User: A single tryptophan sits among the loops that form this site on a tail fiber protein. How do substitutions in a 71-residue minibinder change its fit there?

The target sequence is MTFQQTVNLYPCPGKEGDFASNNPHVVALPTEGSYKAGSNGVYQSRFVWADGTDPTLVNNTGSGTPLGYIMNSGVGTIPVGQTGSMLVGAGTELAVYTKGDWWVRTATAATVGQKIFAVTADGAIKTGAAGGSVSGAVETPFYVASAADAGSLIKMTTWGVL

The binder starts as HHHKYKDYRELKKILQQIQDFIENNGKSSKNDEIIKEYIKELEYFIKYGDYGYNYYAEAQNLIDWLRELLR

This is the structural model for those sequences.
Amino acid sequence: MTFQQTVNLYPCPGKEGDFASNNPHVVALPTEGSYKAGSNGVYQSRFVWADGTDPTLVNNTGSGTPLGYIMNSGVGTIPVGQTGSMLVGAGTELAVYTKGDWWVRTATAATVGQKIFAVTADGAIKTGAAGGSVSGAVETPFYVASAADAGSLIKMTTWGVL
Amino acid sequence: HHHKYKDYRELKKILQQIQDFIENNGKSSKNDEIIKEYIKELEYFIKYGDYGYNYYAEAQNLIDWLRELLR
Repeated sequence: MTFQQTVNLYPCPGKEGDFASNNPHVVALPTEGSYKAGSNGVYQSRFVWADGTDPTLVNNTGSGTPLGYIMNSGVGTIPVGQTGSMLVGAGTELAVYTKGDWWVRTATAATVGQKIFAVTADGAIKTGAAGGSVSGAVETPFYVASAADAGSLIKMTTWGVL
Repeated sequence: HHHKYKDYRELKKILQQIQDFIENNGKSSKNDEIIKEYIKELEYFIKYGDYGYNYYAEAQNLIDWLRELLR
């Protein structure tokens, strides 16, 4: 019950890391078992990469195309002595999404049709031209599906606009 | 009793095949019978399988997609 109707004609965006549509989503499948948060935990509403040593662990840091996205599940805590995104503790099972539509907070201004880039240091969201370069980030299969200024919530999608 | 999908590699292959089918086929009544077969197979896996969290999550997602194709 986060949907609010104000004086405008458009509904408010969802919460960061929530589904942005009824389009299908796809969960990544490990060789066996489950993907789990690596030894430093995993922040929700961020991209993850497979651990270089244990293929069932995932981390918010990495290189190359991410394994997938970690949505807002309501599971996690703000670590003691820290503020910010919800942290899923080490060893906790995670759904890692490879396709679907989510609300994400972009560090950079976004226009419809841009690509979503994942910051390799923390899995955060940036935007840029398809095939282009974005400093400290790698291109993902996700596209920008709504426009906004830097720091705003936008839709990202693997299913395309409409 | 016995579990049809004991090998994770075989189960992953079947889930990928169903996903590929969904992505390459739109709604069409000619596909209704194979879609129903896929749903039954996935429901069997969910009911009798003993696998990791990601596999159950994906199986349920595929069932939801397949049901959309029948409507």

Reply: The binder's first and third helices lie against those loops. All structures and binding effects here are computed by a model, not measured. Each variant is compared with the baseline, the best design so far.

User: What do Lys12Glu and Trp65Tyr do?

Reply: The variant underperforms in silico. In the baseline, Lys12 on helix 1 touches target Leu29, and Trp65 on helix 3 rests on target Pro24. The variant has no reliable placement, so the effect of reversing one charge and shrinking one ring is unclear.

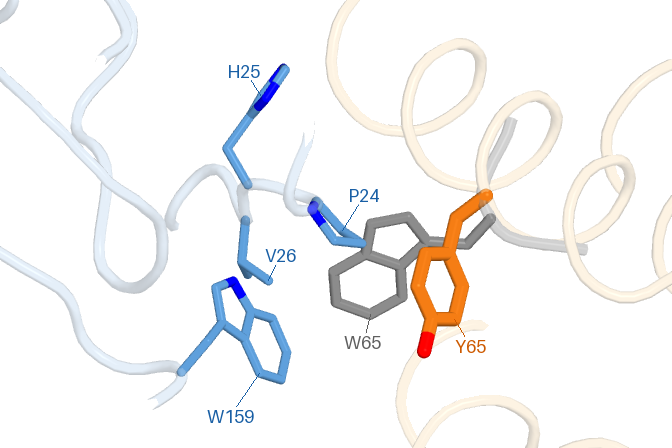
Trp65Tyr overlaid on the baseline near target Pro24, with the old side chain gray, the new orange and the target blue. In every panel, a dashed line is a polar contact in that particular model; the description keeps to bonds found in a majority of the models.

User: And Leu15Arg, Tyr53Phe and Asn54Asp?

Reply: They come out behind in the prediction, with no dependable pose. Binder Leu15 normally meets target Leu29, and Tyr53 lies along target Glu93, Leu94 and Ala95. Binder Asn54 hydrogen-bonds to the backbone of target Ala28, Tyr35 and Leu94. Adding charges at these snug positions may be costly.

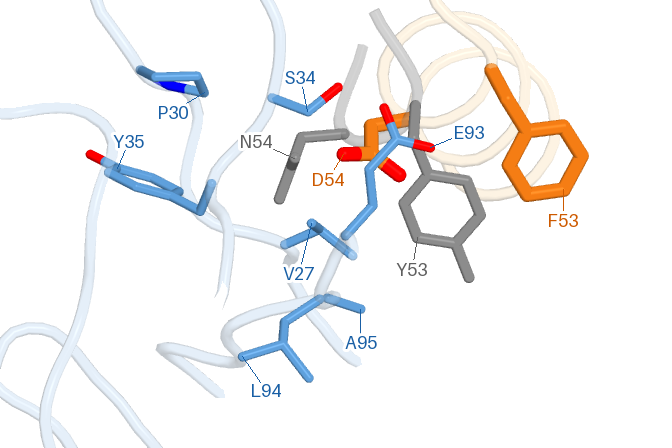
Asn54Asp and Tyr53Phe overlaid on the baseline near target Tyr35 and Leu94.

User: What about Leu15Trp with Glu23Gln?

Reply: The pair is less likely to bind, by the model, and its pose is uncertain. Glutamine cannot keep the salt bridge from helix 1 to target Lys99, and tryptophan may crowd target Leu29.

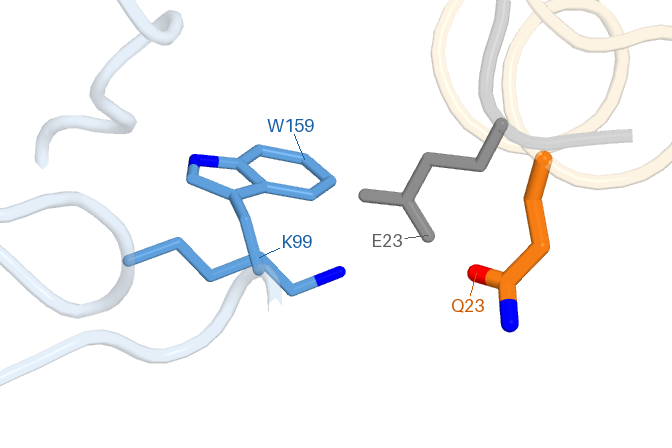
Glu23Gln overlaid on the baseline near target Lys99 and Trp159.

User: Leu15Met, Glu58Asp and Asn61Asp?

Reply: This is expected to be a weaker binder, again without a settled pose. On helix 3, Glu58 and Asn61 hydrogen-bond to the backbone of target Val27 and His25, respectively. Aspartate shortens the first and removes the second's hydrogen-bond donor, which may matter.

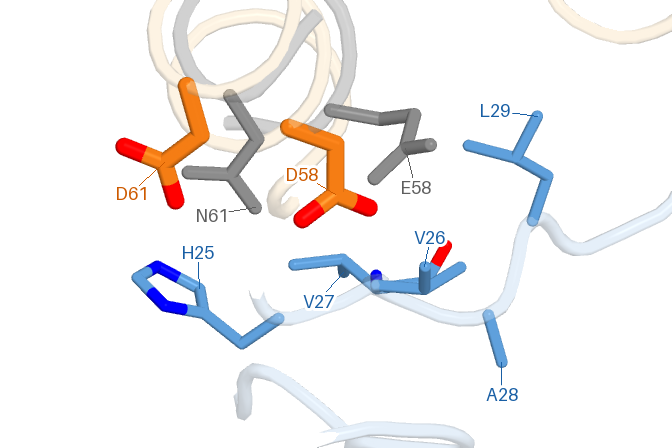
Glu58Asp and Asn61Asp overlaid on the baseline near target His25 and Val27.

User: How do Lys12Tyr, Leu15Ile and Asn54Gln fare?

Reply: The variant is predicted to destabilize the complex. Both helix 1 contacts with target Leu29 change shape, and glutamine may be too long for Asn54's backbone bonds. Without a trustworthy pose, that is conjecture.

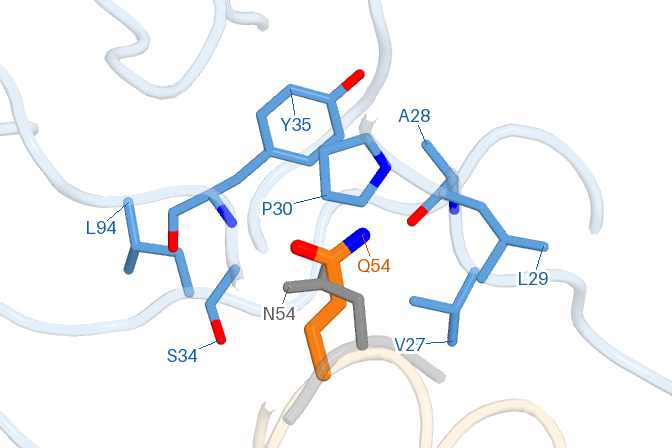
Asn54Gln overlaid on the baseline near target Ala28, Tyr35 and Leu94.

User: And Lys12Arg, Asn54Ser and Trp65Phe?

Reply: They come out far ahead in the prediction and form the new baseline. Arg12 keeps target Leu29 and reaches the backbone of target Thr31. Ser54 gives up the bond to target Ala28, keeps those to Tyr35 and Leu94, and adds bonds to Ser34, suggesting that a small hydroxyl fits this loop. Phe65 still covers target Pro24. No single substitution can take the credit.

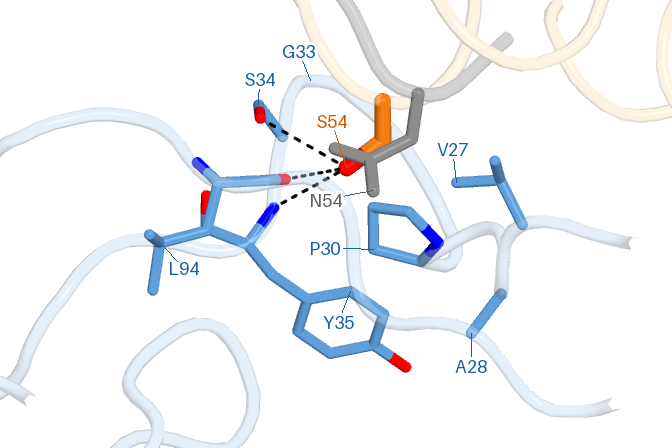
Asn54Ser near target Ser34, Tyr35 and Leu94.

User: What follows from Ser54Asp, Glu58Met and Phe65Glu?

Reply: A much weaker binder is expected. Asp54 loses the hydrogen bonds to target Ser34 and Leu94, and Met58 cannot make the one to target Val27. Glu65 still touches target Pro24, but probably covers it less well than a ring. Binder Ile22 also loses that proline.

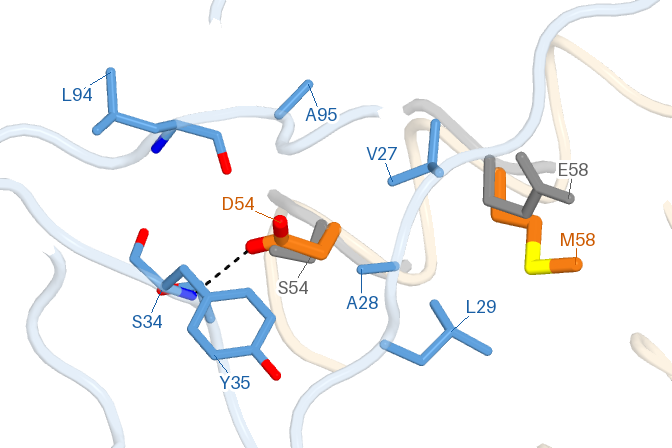
Ser54Asp and Glu58Met near target Val27, Ser34 and Tyr35.

User: Gly26Phe, Asn61Ser and Phe65Tyr?

Reply: This variant outperforms in silico and becomes the baseline. In the loop after helix 1, where glycine made no lasting contact, Phe26 packs against target Asn23, Pro24 and Trp159. Tyr65 extends from target Pro24 to Asn22 and Asn23, while Ser61 keeps the backbone bond to target His25. The added aromatic coverage plausibly helps.

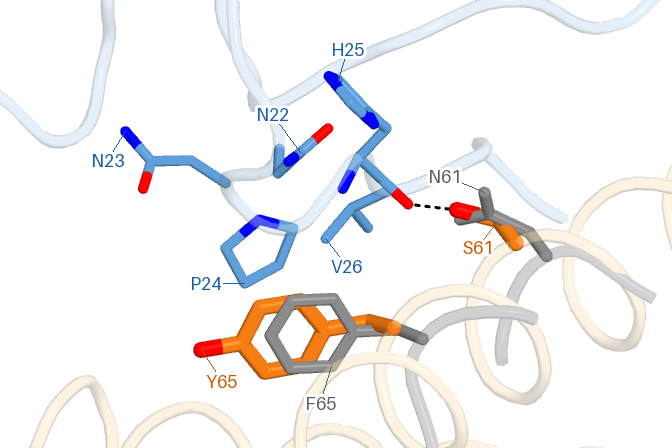
Phe65Tyr and Asn61Ser near target Asn22, Asn23, Pro24 and His25.

User: What about Ile22Ser with Ser54Asn?

Reply: The pair is far less likely to bind, by the model, and has no reliable pose. Helix 1 loses a hydrophobic side chain against target Pro24, and position 54 loses the hydroxyl beside target Ser34. Asparagine was accommodated in the starting design, so it may not be the whole cause.

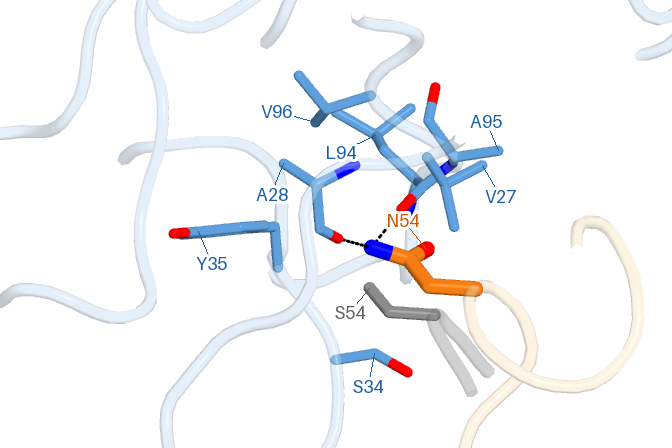
Ser54Asn near target Ser34, Tyr35 and Leu94.

User: Tyr8Leu, Ser54Ala and Tyr65Gly?

Reply: They are predicted to destabilize the complex greatly. On helix 1, Leu8 keeps target Glu32 but loses tyrosine's bond to the Gly33 backbone. Ala54 touches only target Pro30, with no hydrogen bonds, and Gly65 leaves the target Pro24 patch. New bonds from binder Arg12 and Asp64 apparently cannot compensate.

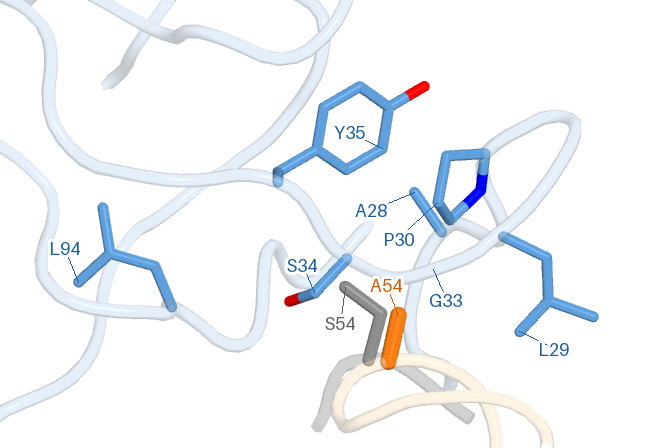
Ser54Ala near target Pro30, Ser34 and Tyr35.

User: And Tyr8Phe with Tyr55Phe?

Reply: The variant underperforms badly in silico, with no settled pose. In the baseline, Tyr8 bonds to the backbone of target Gly33, and Tyr55 on helix 3 to that of target Pro30 and Thr31. Only the hydroxyls are removed, so at least one probably matters.

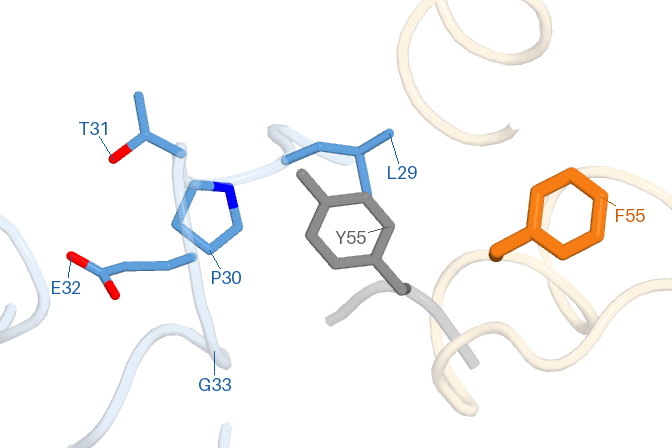
Tyr55Phe near target Pro30 and Thr31.

User: Gln19Leu, Phe26Arg and Tyr55Trp?

Reply: These fall far behind in the prediction. Leu19 on helix 1 still touches target Val26. Arg26 trades the packing on target Pro24 and Trp159 for a hydrogen bond to Asn23. Trp55 bonds to target Gly33 in place of Thr31, which binder Arg12 also loses. Both the lost ring and the rearranged bonds could contribute.

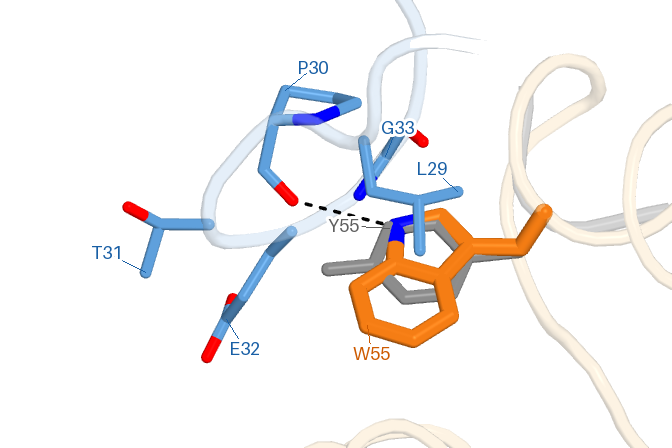
Tyr55Trp near target Pro30, Thr31 and Gly33.

User: What do Leu11Phe and Glu58Ala do?

Reply: The pair is expected to be a stronger binder and is carried forward. Position 11 on helix 1 has no steady target contact either way. Ala58 still touches target Val27 but loses the backbone bond and the contact with Leu29, which binder Leu15 now meets. Removing a charge beside these hydrophobic residues may help, though Phe11 could act indirectly.

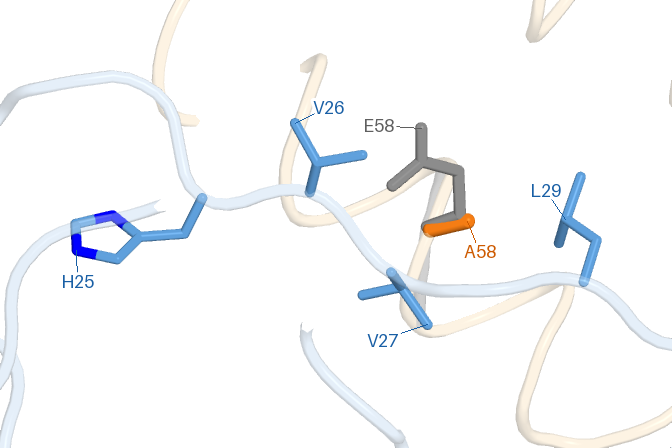
Glu58Ala near target Val27 and Leu29.

User: Tyr5Lys, Lys27Gly and Glu68Arg?

Reply: They come out level in the prediction, so the baseline stays. Binder loop positions 5 and 27 remain off the target. Arg68, late in helix 3, adds a backbone bond to target Asn22, which glutamate already touched, without evident benefit.

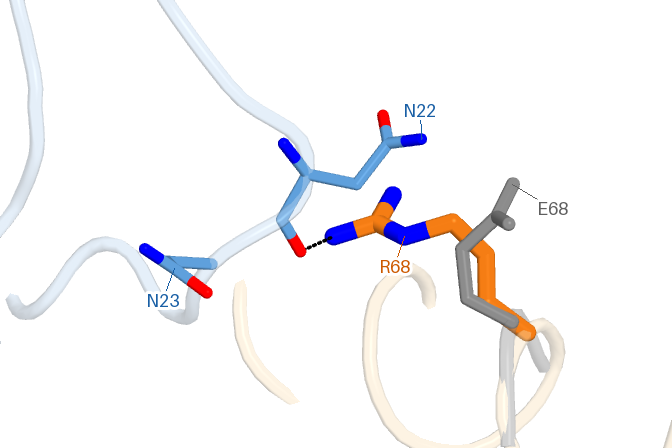
Glu68Arg near target Asn22 and Asn23.

User: Ile14Leu, Tyr51His and Tyr56Arg?

Reply: The variant is about as likely to bind, by the model, and is not kept. These positions, in helix 1, a loop and helix 3, have no steady target contact before or after, which may explain their tolerance.

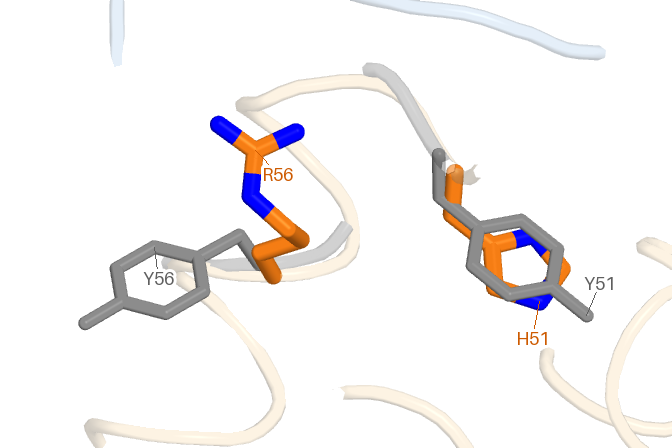
Tyr51His and Tyr56Arg, with no target residue close enough to draw.

User: What about Leu15His with Gly52Ser?

Reply: A far weaker binder is expected, with an uncertain pose. Histidine puts a polar ring where leucine met target Leu29. Gly52, just before helix 3, grazes target Gly33, Ser34 and Glu93, and may lack room for a side chain.

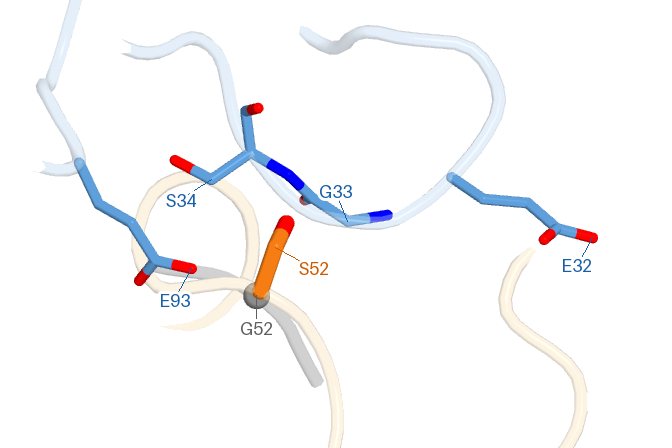
Gly52Ser overlaid on the baseline near target Gly33, Ser34 and Glu93.

User: Tyr5Lys, Asp32Pro and Ala57Val?

Reply: The variant performs about the same in silico, leaving the baseline in place. Position 5 and position 32, in helix 2, stay off the target. Val57 on helix 3 adds target Ala95 to its Val27 contact, while binder Ser61 loses its bond to target His25, perhaps an even trade.

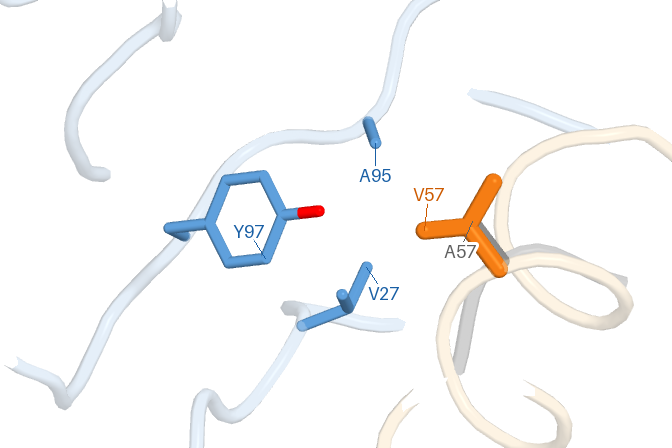
Ala57Val near target Val27 and Ala95.

User: And Ala58Gln with Ser61Phe?

Reply: They are predicted to destabilize the complex severely. Gln58 bonds to the target His25 backbone, as Ser61 did, and Phe61 lies on target Pro24 and His25. But the binder shifts, and its Tyr53 leaves target Leu94 and Ala95. The larger side chains probably wedge helix 3 out of position.

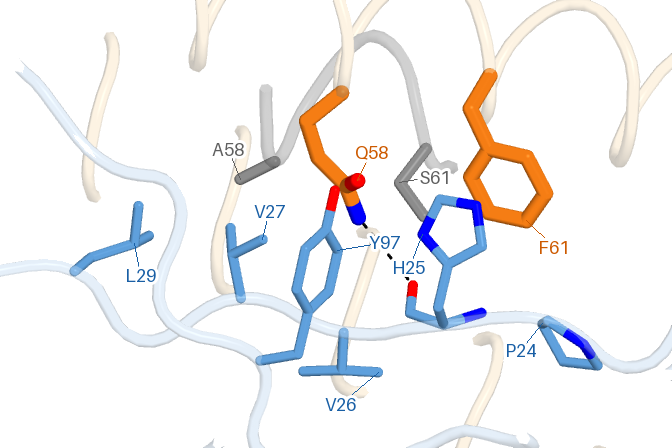
Ala58Gln and Ser61Phe near target Pro24, His25 and Val27.

User: Leu15Gln, Glu23Tyr and Ser61Ala?

Reply: The variant is much less likely to bind, by the model. Gln15 only brushes target Leu29. Tyr23 keeps target Trp159 but forfeits the Lys99 salt bridge, and Ala61 touches target His25 without a hydrogen bond. Any of these losses could contribute.

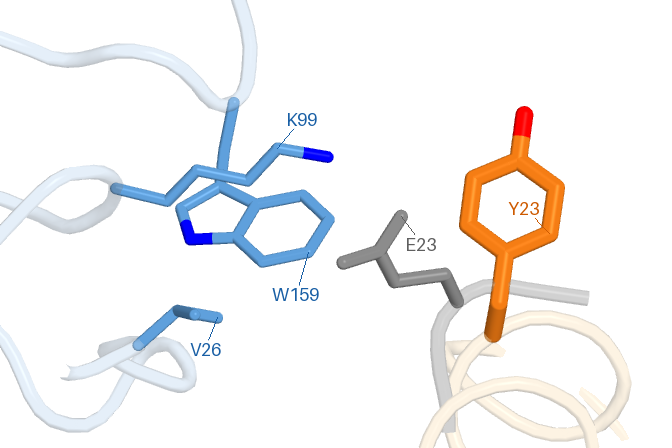
Glu23Tyr near target Lys99 and Trp159.

User: Which design is best overall, and what does this target want?

Reply: The best carries Leu11Phe, Lys12Arg, Gly26Phe, Asn54Ser, Glu58Ala, Asn61Ser and Trp65Tyr. It comes out far ahead of the start in the prediction, with a confidently modelled interface.

Its sequence is HHHKYKDYREFRKILQQIQDFIENNFKSSKNDEIIKEYIKELEYFIKYGDYGYSYYAAAQSLIDYLRELLR

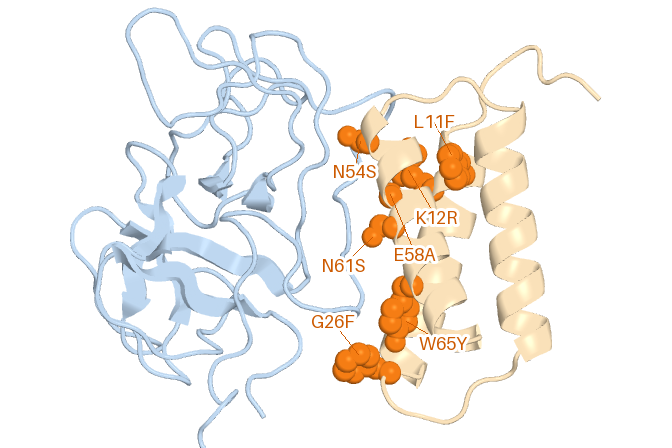
The final complex, with the target pale blue, the binder pale orange and side chains that differ from the start as orange spheres.

The predictions favor binder side chains that hydrogen-bond to the target's loop backbone: Tyr8, Arg12 and Tyr55 along target Pro30 to Gly33, a compact Ser54 by target Ser34, Tyr35 and Leu94, and Ser61 at target His25. They also favor hydrophobic cover, with Ile22, Phe26 and Tyr65 around target Pro24, Leu15 on target Leu29, and Tyr53 along target Glu93 to Ala95. Binder Glu23 supplies the negative charge opposite target Lys99, and small residues at 57 and 58 suit target Val27.

They disfavor removing the hydroxyls at binder positions 8, 54 and 55, placing polar residues at 15, adding charge at 54, or adding bulk at 52, 58 and 61. Because the substitutions come in groups, each of these preferences is an inference.